# Side-chain replacements in a minibinder for a penicillin-binding C-terminal domain protein

The target is a penicillin-binding C-terminal domain-containing protein from unclassified Elusimicrobiota.

Target sequence: MLKLANRKTAPKTAAKTKTTAVLTPDYVVLDYPKNLEPITARHYAVRVGSCDCVGMDLSIDDQPWQPCRWAVGYWWFDWNNFAPGTHQLVARMHKSNGDYVLSKRRRCKVV

Starting binder sequence: DLDARIAERRRELERRFARSRDLEELRRYLREELRLLRYMRENGYSPHSVDAYAIEAFARYDAAVARQ

Here is the predicted structure of the unmutated complex.
């Protein structure tokens, strides 16, 4: 009774009636490759997850930004011709207001 | 060269899904995509890459079927 009502009232004080006003945090993350993932293939589909945005770029080993393609809820980059060794990847998310957000660096190793 | 040919074939199948209004054509195109995915797996694409392309293929198929 009071416990059940208390749980329902706690969310009602701020969030529920204003859910349309709650801002989702901006995020951009390399889903694949995983950190320090060994890559033994000659082709790898990089996947970037993010909140809603207008574009996505990828930099591999601090090289110039290359565009990702949007498909099935994610941003993808079809990576090939990579040398053996450790690589670092960073994604750059473009917001509709013209700002951008960088992901954390992701390391992987091509064997 | 091989990767370019695979990418072109994938684009061709995408166009076929977009144009088709026939469920049997859509099923045939899906079977062709699945054969291409097998070819990729046999030709040095990572299992993750093949899984990603499979998800895309089924999403295209589902969208095309929903248009019917």
């Amino acid at each position: 009774m009071l416990k059940l009502a208390n749980r329902k009232t706690a969310p009602k004080t701020a969030a529920k009636t204003k859910t349309t006003a709650v801002l989702t945090p901006d995020y951009v993350v390399l889903d694949y490759p995983k950190n320090l993932e060994p890559i033994t293939a000659r082709h790898y589909a990089v996947r970037v997850g993010s909140c809603d945005c207008v574009g996505m770029d990828l930099s591999i080993d601090d090289q110039p930004w290359q565009p990702c393609r949007w498909a099935v809820g994610y941003w993808w980059f079809d990576w090939n011709n990579f040398a053996p060794g450790t690589h670092q990847l960073v994604a750059r998310m473009h917001k509709s207001n013209g700002d951008y957000v960088l992901s954390k660096r992701r390391r992987c190793k091509v064997v | 060269d091989l990767d370019a040919r695979i990418a072109e074939r994938r684009r061709e199948l995408e166009r076929r899904f977009a144009r088709s209004r026939d469920l049997e054509e859509l099923r045939r195109y899906l079977r062709e995509e699945l054969r291409l995915l097998r070819y990729m797996r046999e030709n040095g694409y990572s299992p993750h890459s093949v899984d990603a392309y499979a998800i895309e293929a089924f999403a295209r198929y589902d969208a095309a079927v929903a248009r019917q």

All structures and outcomes here are computed predictions, untested by experiment.

## E56I and A59G

In binder helix 3, E56 forms a salt bridge with target R69 and lies against A71 and V72, while A59 grazes V72. The modelled interface deteriorates, leaving no reliable binding mode. Isoleucine is short and cannot bond to polar neighbours, and glycine may loosen the helix; either could contribute.

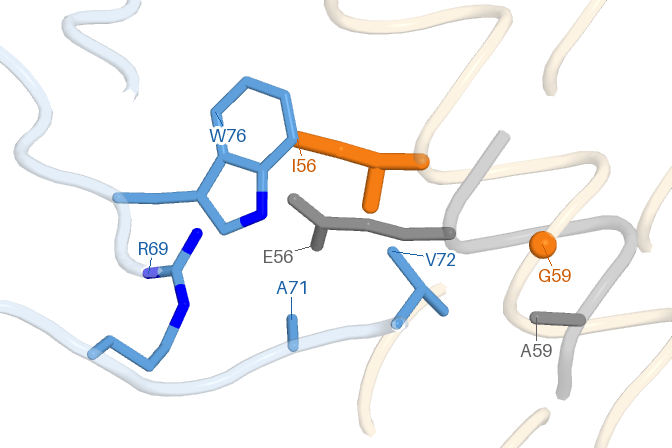
E56I and A59G near target R69, A71, V72 and W76, with old side chains gray, new ones orange and target residues blue. Each close-up shows one of several predicted models, with close polar atoms joined by dashes; some don't hold up in repeat predictions, and the text doesn't count them.

## D3S and S46K

D3, in binder helix 1, makes a salt bridge to target R42 and a hydrogen bond to N80. Binder loop residue S46 pairs backbones with target H43 and touches Y44. Predicted binding is weaker, and the placement uncertain. Serine cannot replace the charge pair, and lysine may crowd the loop.

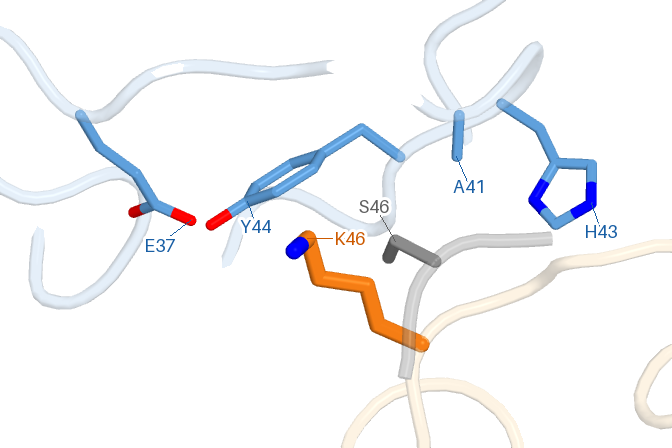
S46K beside target E37, A41, H43 and Y44.

## E8A and Y45F

Binder E8, in helix 1, has no lasting target contact, whereas Y45 in the loop rests against target H43. The modelled interface deteriorates and loses its definition. Phenylalanine keeps the ring, so the missing hydroxyl or an effect of E8A on the fold may matter.

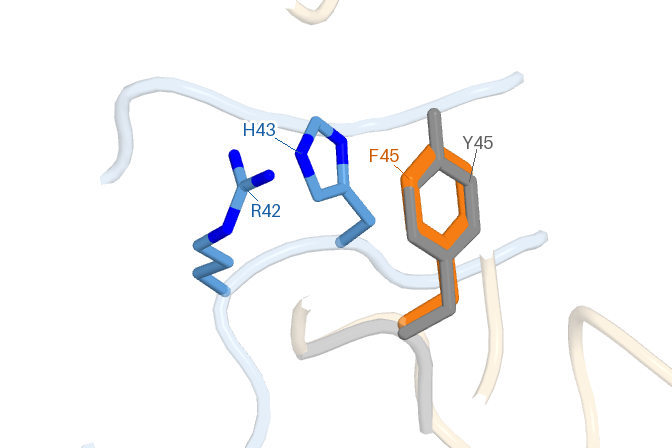
Y45F beside target R42 and H43.

## D3N and Y45E

This design alters the binder's partners for target R42 and N80 (D3) and for H43 (Y45). Predicted binding weakens, with no dependable docking. Asparagine lacks the charge and glutamate the aromatic face, both plausible costs.

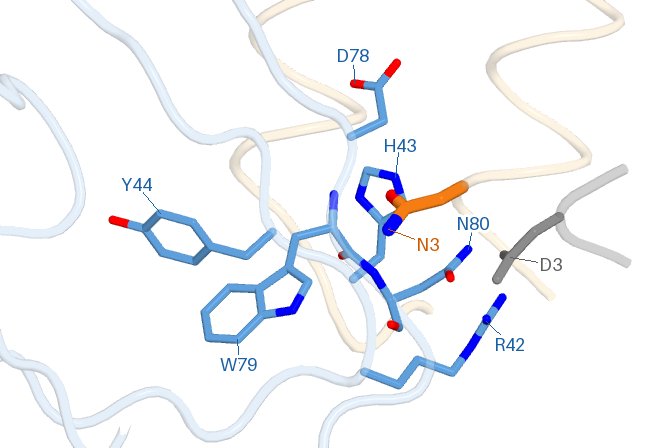
D3N, overlaid on the baseline pose, near target R42, H43, D78 and N80.

## S46T and E56R

Binder S46 lies along target H43 and Y44, and E56 pairs with R69. The modelled interface deteriorates, and the binder's position is unclear. Arginine would face another positive charge, while threonine's branch may hinder the backbone pairing.

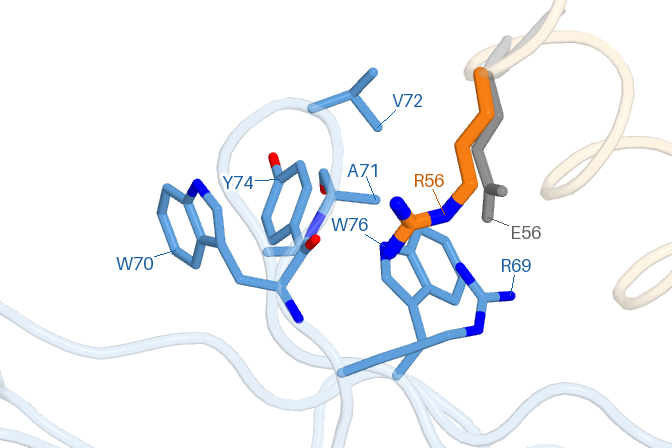
E56R, overlaid on the baseline pose, near target R69, A71, V72 and W76.

## D3Q and G44T

Binder D3 bonds to the side chain of target R42, and loop residue G44 to its backbone. Predicted binding is weaker, without a credible arrangement. Glutamine removes the charge, and branched threonine may resist a turn that glycine adopts easily.

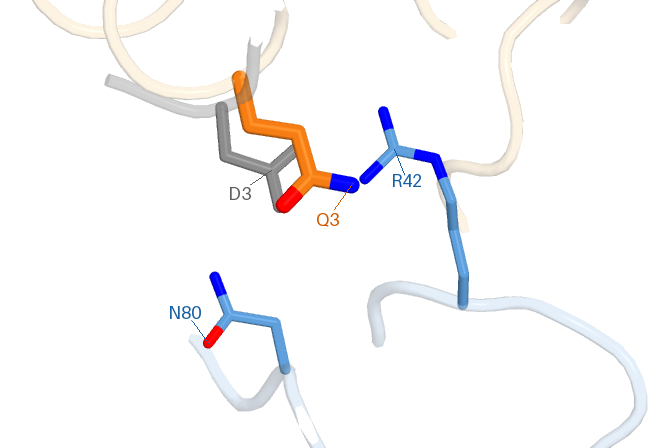
D3Q, overlaid on the baseline pose, near target R42 and N80.

## Y45H and S46D

Binder Y45 and S46 both meet target H43, by side chain and backbone respectively. Changing them makes the modelled interface deteriorate, and no convincing complex emerges. Histidine offers a smaller ring, and aspartate may be costly to shield from water. The starting sequence remains the baseline.

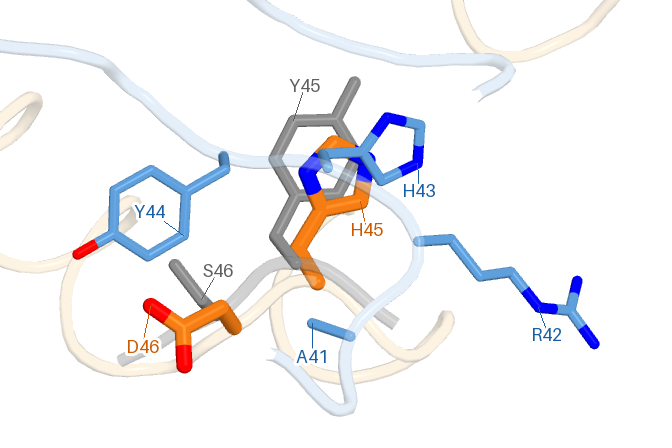
Y45H and S46D beside target A41, R42, H43 and Y44.

## G44N and I55A

Binder G44 shares a backbone hydrogen bond with target R42, and I55 in helix 3 leans on V72. The modelled interface improves, and both replacements enter the baseline.

N44 keeps that bond, adds one to the backbone of target T40, and lies against A41 and R42. Binder S46 gains a bond to the H43 backbone, while N43 loses its bond to R42. A55 only brushes V72. Asparagine tolerates glycine-like turns and supplies a polar side chain, which may explain the gain, although I55A could share the credit.

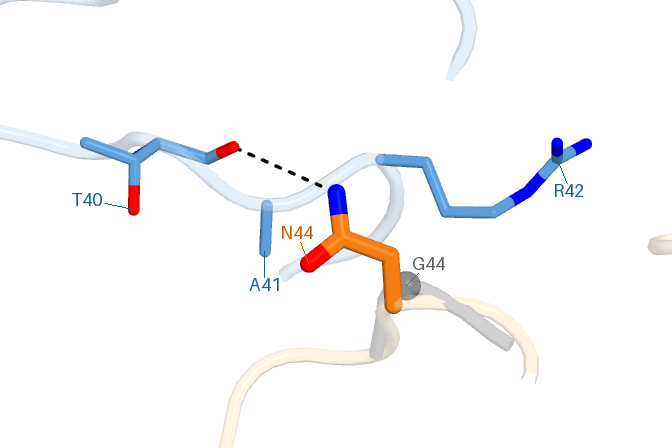
G44N beside target T40, A41 and R42.

## L2I and Y53D

L2, in binder helix 1, skims target R42. In the current baseline, Y53 of helix 3 both contacts and hydrogen-bonds to target H43 and D78. Predicted binding is far weaker, with no trustworthy placement. Y53D is the likelier cause, since it removes the ring and sets a negative charge near D78.

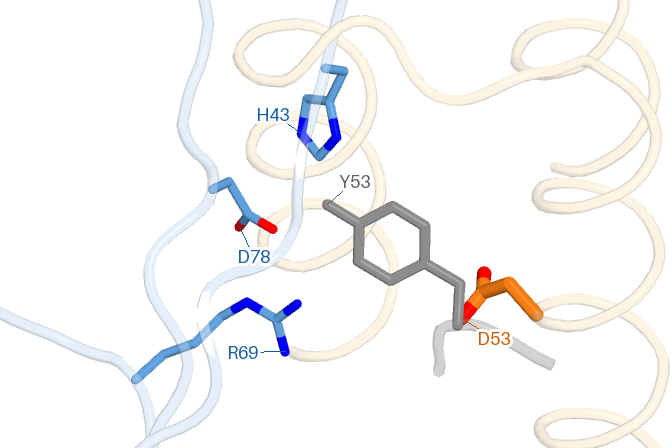
Y53D, overlaid on the baseline pose, near target H43, R69 and D78.

## L2F and Y53R

The same binder positions change: L2 at the edge of target R42, and Y53 against H43 and D78. The modelled interface deteriorates sharply and is left unresolved. Arginine could in principle pair with D78, so this site may depend more on tyrosine's shape than on charge, though position 2 changes too.

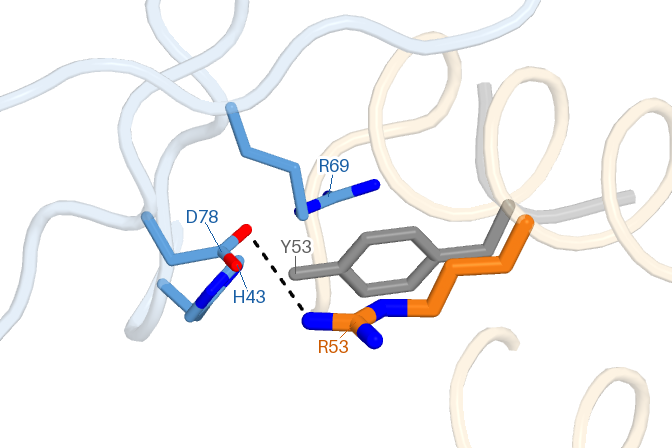
Y53R near target H43, R69 and D78.

## L23R and Y45F

Binder L23, in helix 2, makes no persistent target contact, while Y45 now touches target R42 and H43. Predicted binding is much weaker, and the docking unreliable. A second setback involving Y45F suggests that the hydroxyl matters, although no bond to the target accounts for it and L23R might disturb the fold.

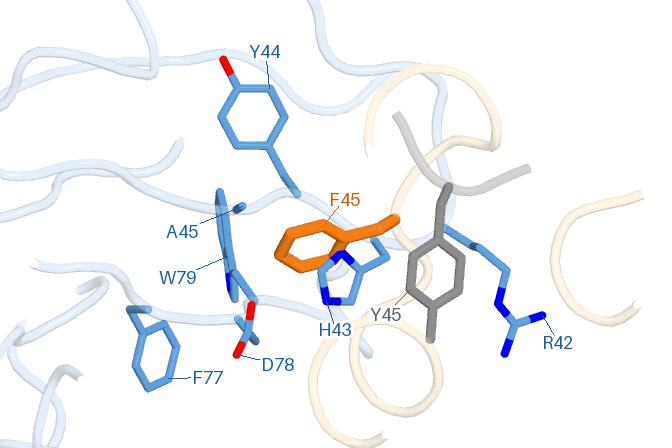
Y45F, overlaid on the baseline pose, near target R42, H43, Y44 and D78.

## A52E and Y53R

In binder helix 3, A52 sits against target W76, and Y53 against H43 and D78. The modelled interface deteriorates severely, with no settled position. Besides losing tyrosine again, this design probably forces a larger, charged group into a close nonpolar contact.

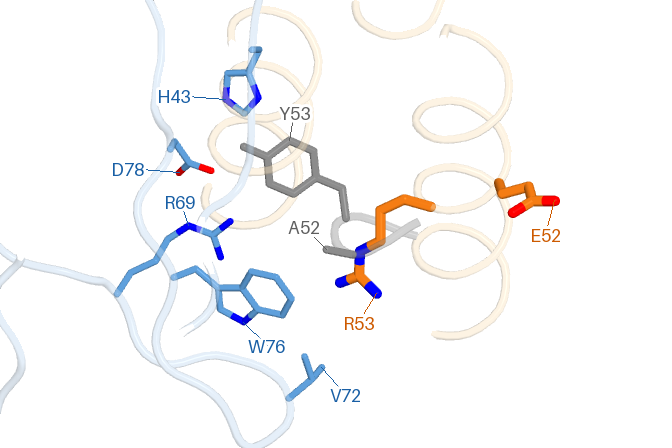
A52E and Y53R, overlaid on the baseline pose, near target H43, R69, V72, W76 and D78.

## L34Y and E56Y

Binder L34, in helix 2, has no regular target partner. E56 still pairs with target R69 and touches A71 and V72. Predicted binding is stronger, and this design becomes the baseline.

Y34 makes no lasting contact either, but Y56 spreads across target R69, A71 and W76 and reaches D78 with a hydrogen bond. Binder D1 and E14 gain salt bridges to R42 and R69 respectively, and S49 meets H43. Binder H48 loses its hold on target A45, and Y53 its bond to H43.

The salt bridge at position 56 thus appears dispensable when a broad ring with a polar tip takes over, something neither isoleucine nor arginine offers. An indirect contribution from L34Y remains possible.

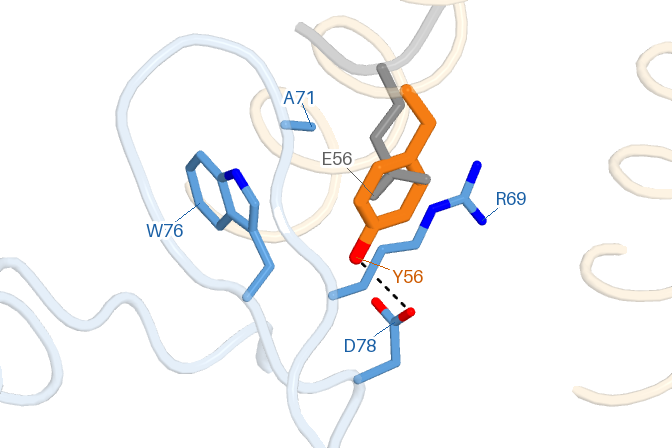
E56Y, with the previous binder overlaid on the new pose, among target R69, A71, W76 and D78.

## R35E and N43I

Both residues belong to binder helix 2: R35 has no sustained target contact, and N43 just reaches target R42. The modelled interface deteriorates greatly, leaving the placement in doubt. Isoleucine may distort the helix end leading into the binding loop, or the charge reversal may unsettle the binder.

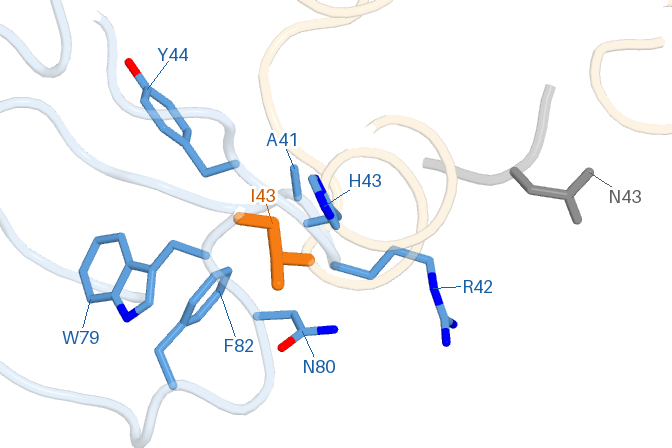
N43I, overlaid on the baseline pose, near target A41, R42, H43 and N80.

## E25L and N43I

Binder E25, also in helix 2, lacks a stable target contact, and N43 borders target R42. Predicted binding is far weaker, again without a reliable complex. N43I is common to this design and the previous one, which points toward a requirement of the local backbone.

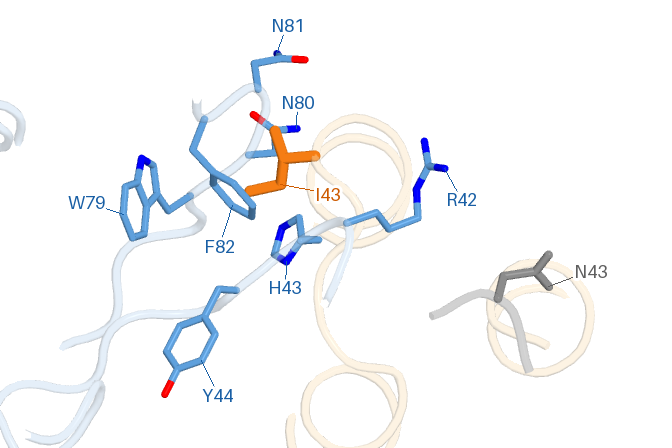
N43I, overlaid on the baseline pose, near target R42, H43, W79 and N80.

## E25L and E33M

Neither of these glutamates in binder helix 2 engages the target consistently. The modelled interface improves, and both replacements are kept.

The new side chains also make no lasting contact. Elsewhere, binder Y53 settles against target D78 and A59 against V72, while the D1 and E14 salt bridges and L2's contact with R42 disappear. These shifts do not explain the gain, which may arise within the binder's fold. Since E25L is tolerated here, N43I looks still more responsible for the preceding loss.

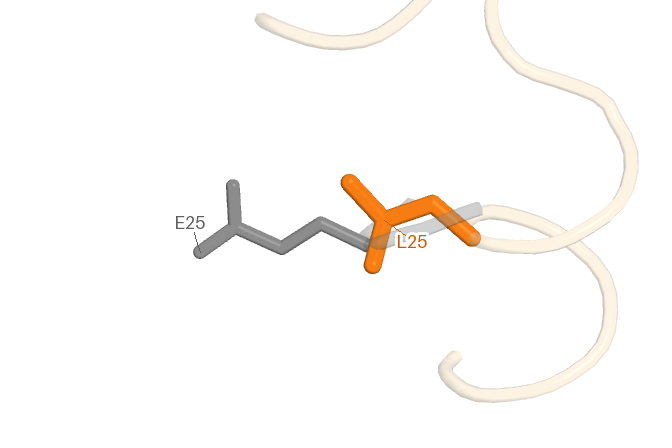
E25L, with no target residue near enough to be drawn.

## What the target wants from a binder

The best design carries E25L, E33M, L34Y, G44N, I55A and E56Y. Its modelled interface is well defined and much better than that of the starting design.

Final binder sequence: DLDARIAERRRELERRFARSRDLELLRRYLREMYRLLRYMRENNYSPHSVDAYAAYAFARYDAAVARQ

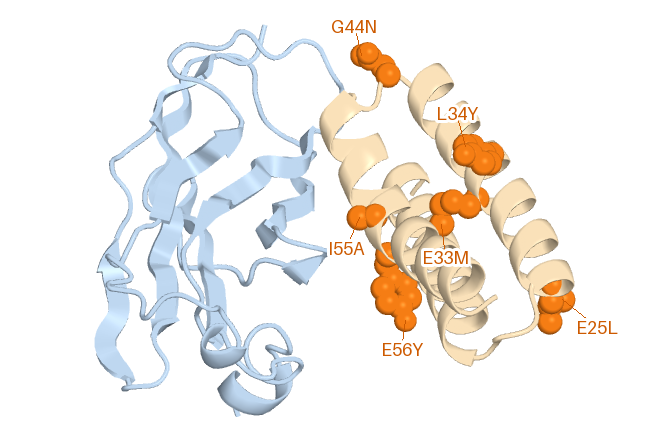
The final complex, with the target pale blue, the binder pale orange and side chains changed from the start as orange spheres.

The predictions favor a binder loop that hydrogen-bonds to the target backbone at T40, R42 and H43, with asparagine at position 44, tyrosine at 45 and serine at 46. They also favor aspartate at binder position 3, facing target R42 and N80.

Along binder helix 3, H48 meets target Y32 and Y44, and S49 bonds to H43 and A45. Small side chains suit position 52, against W76, and positions 55 and 59, against V72. Tyrosine is favored at 53, beside H43 and D78, and at 56, although the contacts Y56 makes on introduction are not clearly retained in the final model.

The predictions disfavor removing the charge at binder position 3, replacing Y45 or Y53, introducing branched residues at 43, 44 or 46, and placing charged ones at 46 or 52. Because replacements always come in pairs, these preferences are inferences, best supported where a position recurs with different partners.